Designing a minibinder for the molybdopterin synthase sulfur carrier subunit

Target sequence: MGPHRSGRRTGRGPSRGVAVTAAAEARRTPDSPVRVSGTVRYWAAAKSAAGRAEEPYLAATLAEALAAVRAAHAGRPELLRVLTVCSFLVDGDPVGGREHAEVPLTEGGTVEVLPPFAGG

Starting binder: QPHIDFITSLLYSPEFQKIAEKKKKKGLSKKEVKKLLRKFLKKNNVDEEYIEDLAELLAEVIEKAQ

Here is the predicted structure of the unmutated complex.
């Protein structure tokens, strides 16, 4: 009968011999939100305040992408201020009043950051 | 709060929708669509320094809807 049931829960983990892979360790965590990659694009005053036209996102939701933007730009108070009054498009669709945590992002998608325009 | 809803208002306007339909119906190039969009944005009091950027954005929105 030997090591008869590699599937026993008693710690015989048959994959222990390959536990040296760091990627396998990362996958041992409980299910995390699936983050996808795409682009945040800044327009008008938001582009001026960010000092760049675009940057990548790695996030599952709009809320996560915007939180990461705020964290990465903690030294840019004008951008942080402008973001509080921006409208957003996700993959070309207006977000409107939707809760940002409820707005999923897509792989290869875009978040357009649109401040109020300083028209007369 | 008018500025928070401005882009939504533009995207849902009959004038914007007519430009999108004209592109689809007549097969306009992106350059031709942006010319129409610049005129539309000027009518909606968009600051001149931002008109080219917004015309580029809105042309891309129309193209994705194709």
């Amino acid at each position: 009968m030997g090591p008869h049931r590699s599937g026993r829960r008693t710690g015989r983990g048959p994959s222990r011999g390959v536990a040296v892979t760091a990627a396998a360790e990362a996958r041992r965590t409980p299910d995390s939100p699936v983050r996808v990659s795409g682009t945040v694009r800044y327009w008008a005053a938001a582009k001026s305040a960010a000092g760049r036209a675009e940057e990548p996102y790695l996030a599952a939701t709009l809320a996560e992408a915007l939180a990461a933007v705020r964290a990465a730009h903690a030294g840019r108070p004008e951008l942080l201020r402008v973001l509080t009054v921006c409208s957003f498009l996700v993959d070309g669709d207006p977000v409107g009043g939707r809760e940002h945590a409820e707005v999923p992002l897509t792989e290869g998608g875009t978040v357009e950051v649109l401040p109020p325009f300083a028209g007369g | 709060q008018p500025h928070i809803d401005f882009i939504t208002s533009l995207l849902y306007s009959p004038e914007f929708q007519k430009i999108a339909e004209k592109k689809k119906k007549k097969g306009l190039s992106k350059k031709e669509v942006k010319k129409l969009l610049r005129k539309f944005l000027k009518k909606n009091n968009v600051d001149e320094e931002y008109i080219e950027d917004l015309a580029e954005l809105l042309a891309e929105v129309i193209e994705k809807a194709q």

All structures and binding effects described here are computed, and none is measured.

1. Carrying Ile4Tyr + Leu57Tyr, the binder is predicted to interact with the target far more weakly than the starting design does. Ile4, in helix 1, has no stable contact, whereas Leu57, in helix 4, rests on the target's strand residues Trp43, Leu89, Glu112 and Leu114. The variant cannot be placed reliably on the target. A bulky ring with a polar tip may suit this largely nonpolar patch poorly, but either change could be responsible. The starting design remains the running best.

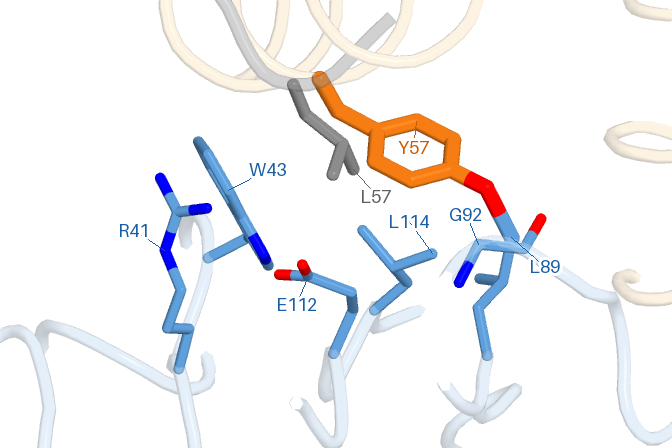
Leu57Tyr beside target Trp43, Leu89, Glu112 and Leu114, with the old side chain gray, the new one orange and target residues blue. Each close-up shows one of several predicted models, with close polar atoms joined by dashes; the discussion ignores those that don't recur across predictions.

2. Where His3Asn + Ile4Asp is introduced, the binder's predicted affinity climbs. Neither original helix 1 residue holds on to the target. Now Asn3 grazes target Ser87, and Asp4 forms a backbone hydrogen bond with it. Elsewhere, binder Asp53 gains a hydrogen bond to the backbone of target Ala44, while binder Phe6 leaves target Phe117. Small polar residues probably help anchor the start of the helix. Both changes are carried forward.

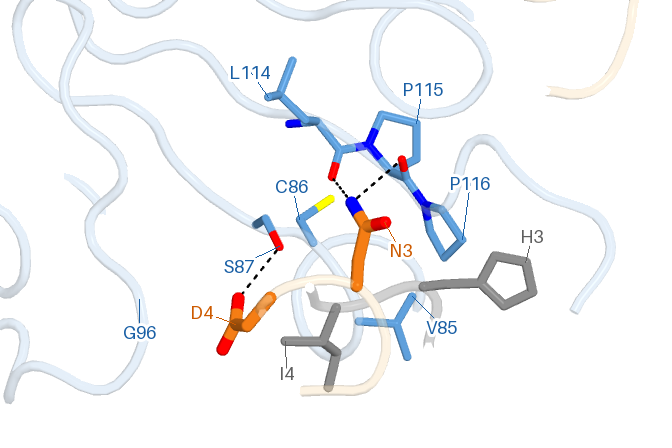
His3Asn + Ile4Asp near target Ser87, Gly96 and Pro116.

3. The Leu57Phe + Glu60Tyr variant is computed to be beneficial. Phe57 keeps the leucine's contacts with target Trp43, Glu112 and Leu114 and also reaches Leu89. One helical turn away, Glu60 gives up a salt bridge to target Arg41, but Tyr60 lies against Arg41, Trp43 and Glu112 and hydrogen bonds to both charged residues. Binder Asn3 also gains a hydrogen bond to target Ser87. Broader coverage of the strands plausibly outweighs the lost charge pair and a few losses elsewhere. The pair joins the running best.

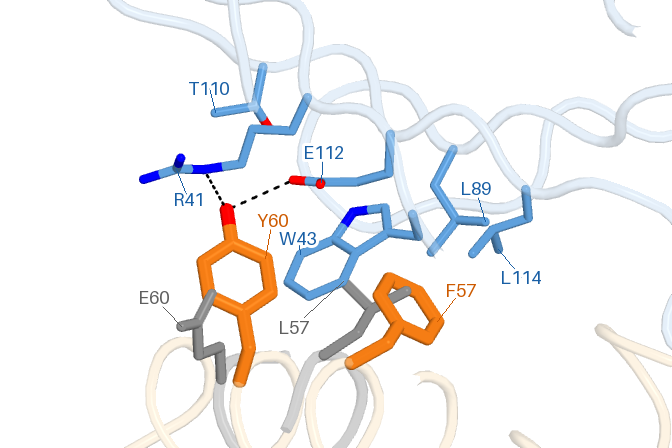
Leu57Phe + Glu60Tyr with target Arg41, Trp43, Leu89, Glu112 and Leu114.

4. Asp4Arg weakens predicted binding. In the running best, Asp4 hydrogen bonds to target Ser87 and sits against Gly96 in a target loop. Arg4 keeps only the Gly96 contact. A short carboxylate can accept a hydrogen bond from a serine hydroxyl, and the long, positive arginine apparently offers no substitute. Asp4 stays.

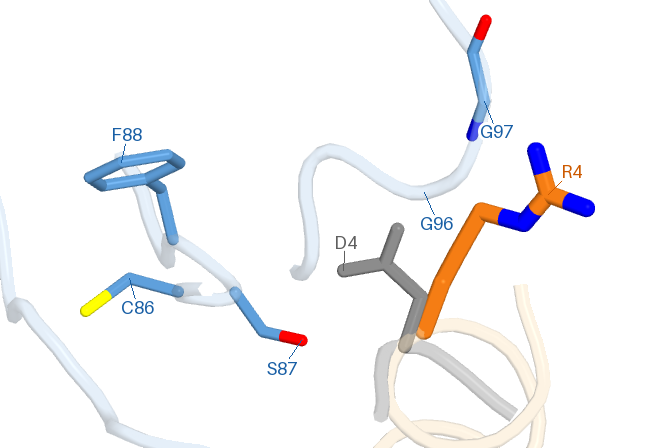
Asp4Arg beside target Ser87 and Gly96.

5. The next variant is Thr8Pro + Leu11Arg, and it is modelled as a much looser binder than the running best. Position 8 trades a faint contact with target Pro94 for one with Ser87, while Arg11 rests on Pro94 as Leu11 does. The binder shifts, and although its Asp53 gains contacts, its Asn3 and Asp4 lose their hydrogen bonds to Ser87. Proline may distort helix 1, and arginine may bring charge to a spot that suits a nonpolar residue. Neither is kept.

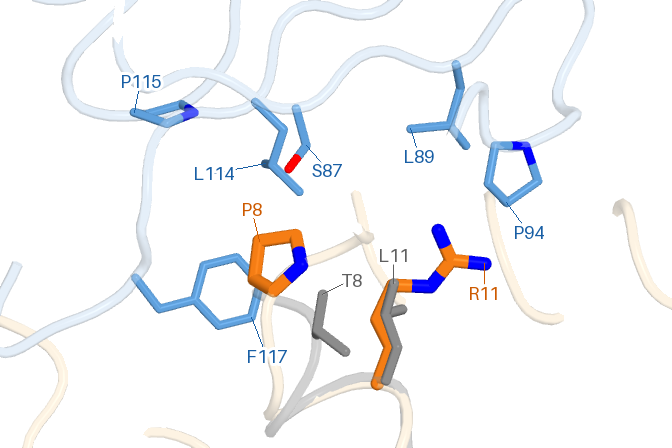
Thr8Pro + Leu11Arg near target Ser87, Leu89 and Pro94, with the old binder superimposed on the new pose.

6. With Val46Tyr, the computed interaction is weaker than that of the running best. Val46, in a binder loop, only brushes target Phe117, whereas Tyr46 settles against Phe117 and Gly119. However, the binder moves: its Asp53 gains polar contacts, but Asn3 loses its hydrogen bond to target Ser87, and Tyr60 comes off target Trp43. Extra contact at the edge seems to be bought at the expense of established anchors. Val46 is retained.

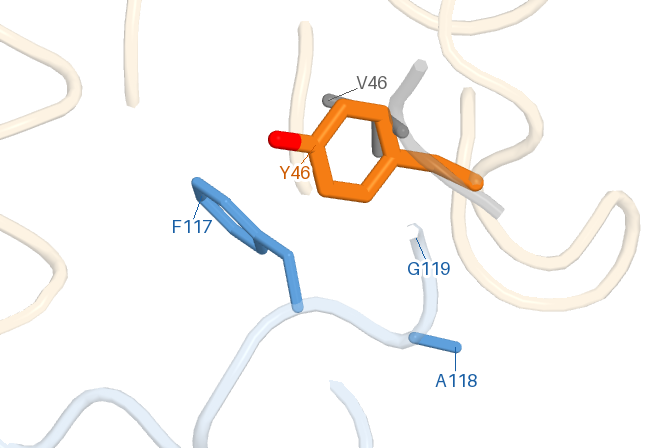
Val46Tyr beside target Phe117, Ala118 and Gly119.

7. Where Glu56Leu + Phe57Tyr is made, predicted affinity falls sharply. Leu56 loses the glutamate's marginal contact with target Trp43. Tyr57 keeps target Trp43 and Leu89, but leaves Glu112 and Leu114 and reaches Gly92, hydrogen bonding to its backbone as the binder shifts. The hydroxyl may draw the ring out of position in finding a partner. This echoes variant 1, although both variants carry a second change. The running best stands.

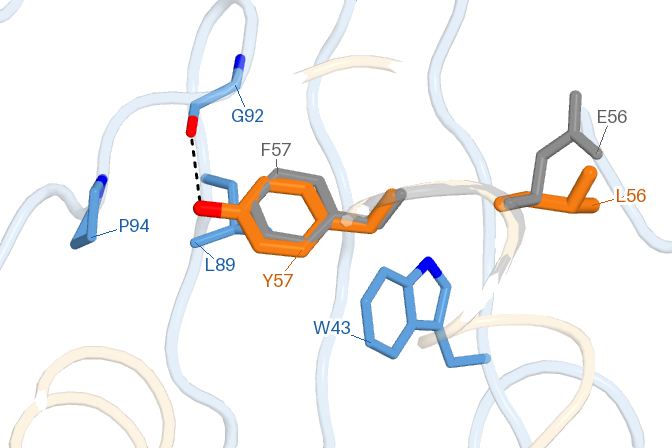
Glu56Leu + Phe57Tyr near target Trp43, Leu89 and Gly92, with the old binder superimposed on the new pose.

8. For Tyr60Lys, the computed verdict is strongly detrimental. Tyr60 covers target Arg41, Trp43 and Glu112 and hydrogen bonds to the two charged residues; with lysine, no reliable binding arrangement emerges. Lysine might seem a natural partner for Glu112, but it lacks the flat ring and would bring positive charge close to Arg41. Tyr60 stays.

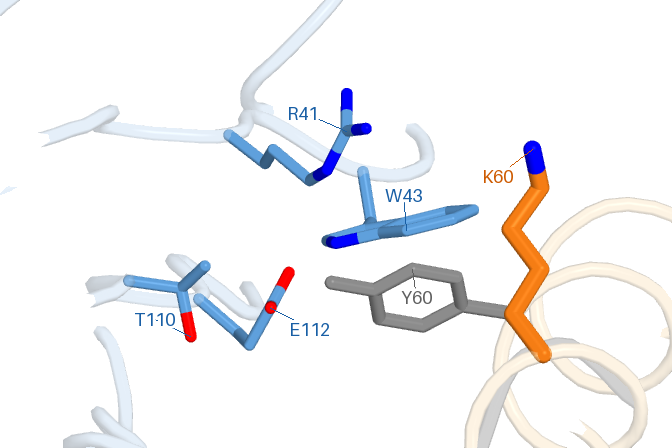
Tyr60Lys with target Arg41, Trp43 and Glu112, the variant superimposed on the earlier design's pose.

9. Phe6Leu improves predicted binding. In this comparison both side chains lie against Phe117, in the target's terminal loop, and with leucine present, binder Tyr50 also reaches target Ala118. The smaller nonpolar residue may let that loop settle more comfortably between helices 1 and 4, though the contacts differ little. Leu6 is carried forward.

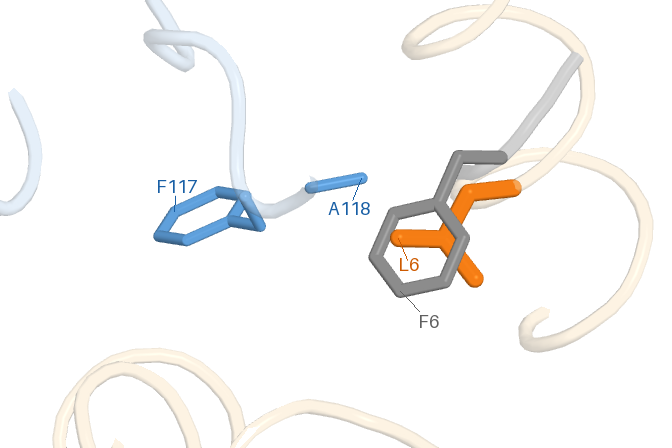
Phe6Leu beside target Phe117 and Ala118.

10. Asp5Ala + Tyr50His gives a binder predicted to be tighter than the running best. Position 5 makes no lasting target contact in either form. His50, in helix 4, keeps the tyrosine's contact with target Phe117 but gives up Ala118, which binder Leu6 now meets. Alanine may stabilize helix 1, or the smaller ring may fit better, but the contacts do not settle the matter. Both changes are kept.

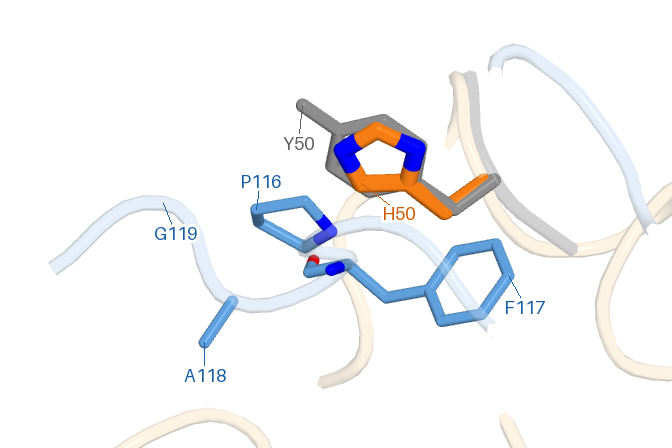
Tyr50His beside target Phe117 and Ala118.

11. Carrying Asp53Gly, the binder is expected to hold the target less firmly than the running best. Asp53 rests on target Ala44, whereas Gly53 loses that contact and merely skims Phe117. Binder Leu11 also parts from target Leu89. Glycine removes the side chain and tends to loosen helices, and either effect could contribute. Asp53 remains.

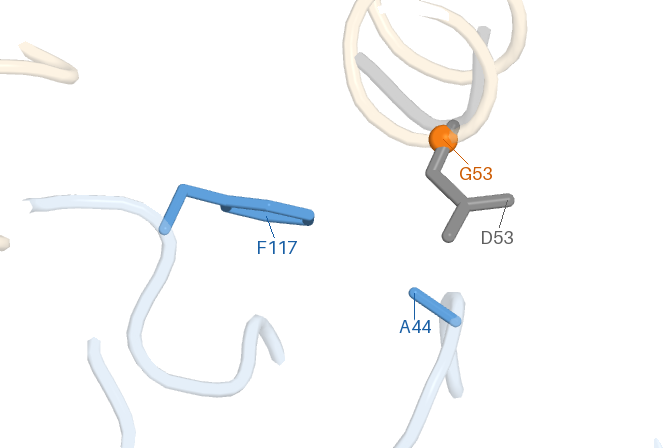
Asp53Gly with target Ala44 and Phe117.

12. Where Pro2Val + Phe57Leu is made, modelled affinity drops steeply. Val2 loses the proline's slight contact with target Ala118. Leu57 still meets target Trp43 and Leu114, but falls short of Leu89 and Glu112. Despite new contacts from binder Thr8 and Glu56, binder Leu6 leaves target Phe117 and Ala118, and Tyr60 loses its hydrogen bond to Glu112. An underfilled site at position 57 may unsettle the wider interface. Neither change is adopted.

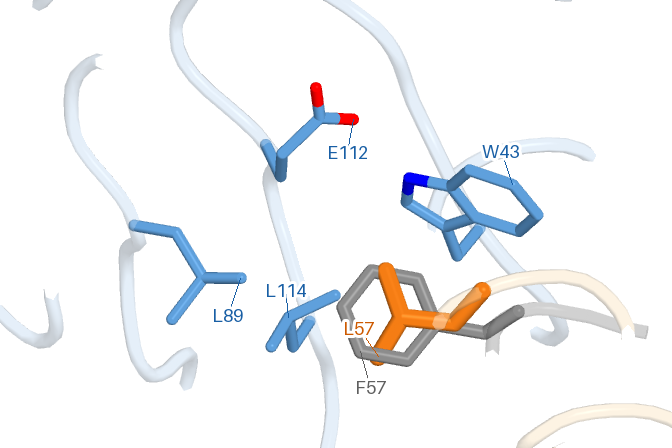
Phe57Leu with target Trp43, Leu89, Glu112 and Leu114.

13. The Asp53Glu + Phe57Leu variant is computed to be highly detrimental. Glu53 rests on target Ala44 just as the aspartate does. Leu57 again misses target Leu89 and Glu112, and the same losses recur at binder Leu6 and Tyr60. Seeing this pattern with two different companion changes points toward the leucine, although it is not tested alone. The running best is unchanged.

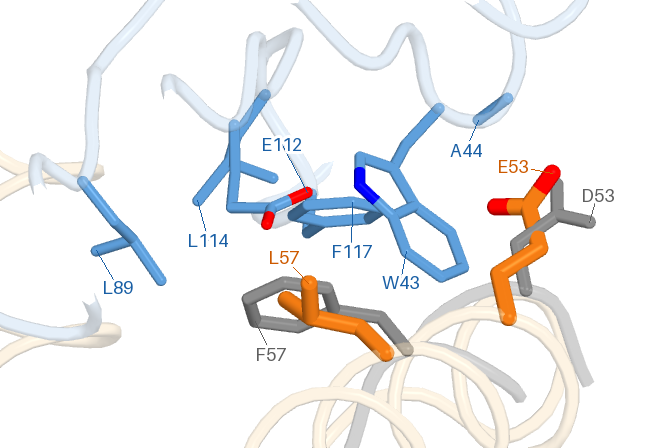
Asp53Glu + Phe57Leu near target Trp43, Ala44, Leu89, Glu112 and Leu114.

14. Tyr60Ser greatly weakens predicted binding. Ser60 still touches target Trp43, but the tyrosine's contacts with Arg41 and Glu112 disappear, including the hydrogen bond to Glu112. Binder Tyr12 also leaves target Pro94. Serine has a hydroxyl but little reach; together with the lysine result, this suggests that the ring matters both as a packing surface and for positioning the hydroxyl. Tyr60 is retained.

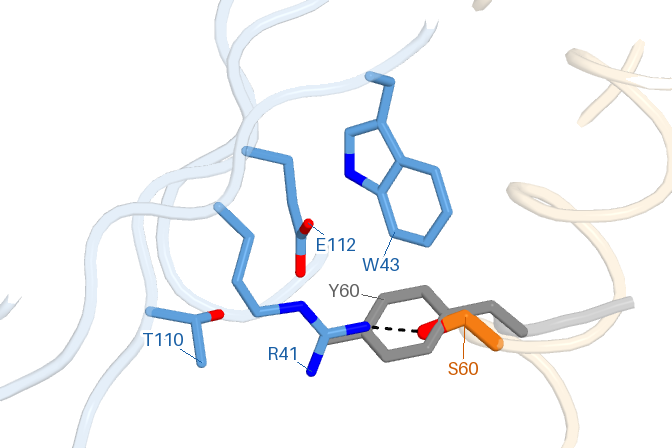
Tyr60Ser with target Arg41, Trp43 and Glu112.

15. The variant with Pro2Met + Asn3Ala is modelled as a looser binder than the running best. Met2 lacks the proline's faint contact with target Ala118. Asn3 hydrogen bonds to target Ser87 and to the backbone of Leu114, Pro115 and Phe117, while resting on Pro116; Ala3 keeps only the Pro116 contact. An amide both donates and accepts hydrogen bonds, so its removal is the likelier cause, though the two changes are not separated. Both are set aside.

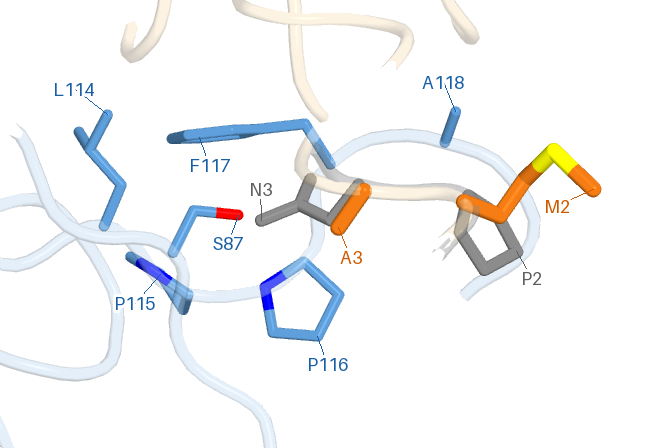
Pro2Met + Asn3Ala near target Ser87, Leu114, Pro115, Pro116 and Phe117.

16. With Gln1Ser, the predicted interaction is stronger than that of the running best. Gln1, at the binder's tip, has no persistent target contact, and Ser1 only just reaches target Ser87. So light a touch does not explain the gain, though serine often helps cap the start of a helix. Ser1 is carried forward.

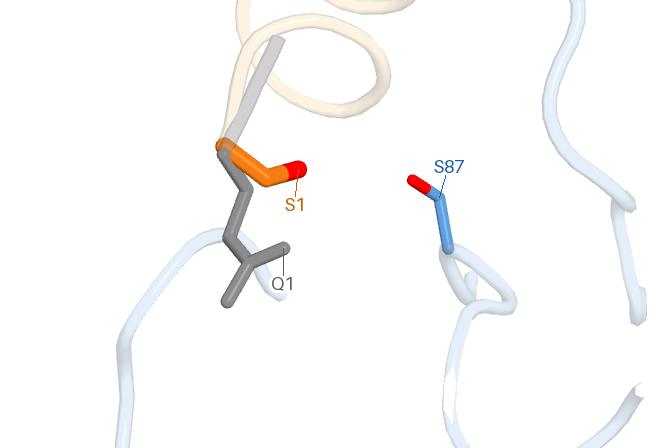
Gln1Ser near target Ser87.

17. Where Tyr12Trp + Glu56Asn is made, predicted affinity is roughly preserved. Trp12 loses the tyrosine's contact with target Pro94, while Asn56 grazes target Trp43 much as the glutamate does. Unless the changes offset each other, neither original side chain seems essential. The running best stays as it is.

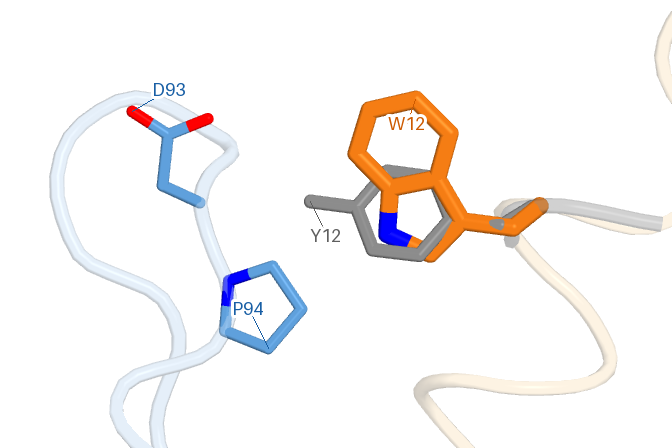
Tyr12Trp near target Asp93 and Pro94.

18. For Glu56Val + Lys64Arg, the computed effect is negligible. Position 56 remains at the fringe of target Trp43. Lys64 scarcely reaches target Thr110, whereas Arg64 rests on it and forms a salt bridge with Glu112. Charge pairs at an interface's edge compete with water, which may explain why this one brings no evident gain. Neither change is kept.

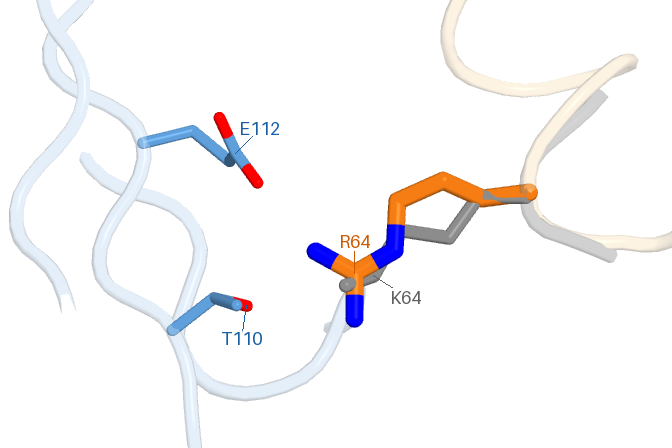
Lys64Arg with target Thr110 and Glu112.

The best design overall is variant 16, which combines Gln1Ser + His3Asn + Ile4Asp + Asp5Ala + Phe6Leu + Tyr50His + Leu57Phe + Glu60Tyr. It is predicted to bind far better than the starting design, through a confidently modelled interface.

Final binder: SPNDALITSLLYSPEFQKIAEKKKKKGLSKKEVKKLLRKFLKKNNVDEEHIEDLAEFLAYVIEKAQ

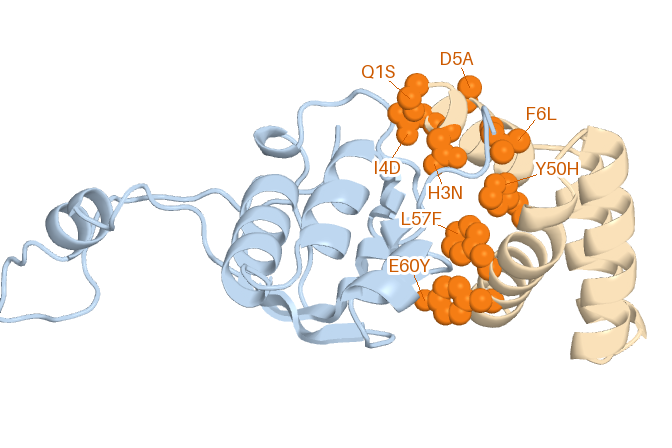
The whole final complex, with the target pale blue, the binder pale orange and side chains that differ from the start shown as orange spheres.

The predictions favor a binder with two complementary aromatic residues on the target's strands. Phenylalanine at binder position 57 spans the largely nonpolar patch of Trp43, Leu89, Glu112 and Leu114. Tyrosine at 60 covers Arg41 and Trp43 and offers its hydroxyl to Glu112. At the start of helix 1, the predictions favor short polar side chains: binder Asn3 and Asp4 hydrogen bond to target Ser87, and Asn3 also engages the backbone of the terminal loop.

Around these anchors, binder Leu6, Ile7, His50 and Leu54 gather on target Phe117, with leucine preferred to phenylalanine at 6. Binder Leu11 provides nonpolar contact with target Leu89 and Pro94, and Asp53 rests on target Ala44. Serine is favored at position 1, while positions 12, 56 and 64 appear more tolerant.

The predictions disfavor lysine or serine at 60, arginine at 4, glycine at 53 and tyrosine at 46. On evidence from paired changes, they also argue against tyrosine or leucine at 57, alanine at 3, and proline at 8 together with arginine at 11. Above all, they favor keeping the aromatic pair and the Ser87 hydrogen bonds in place over adding contacts at the rim.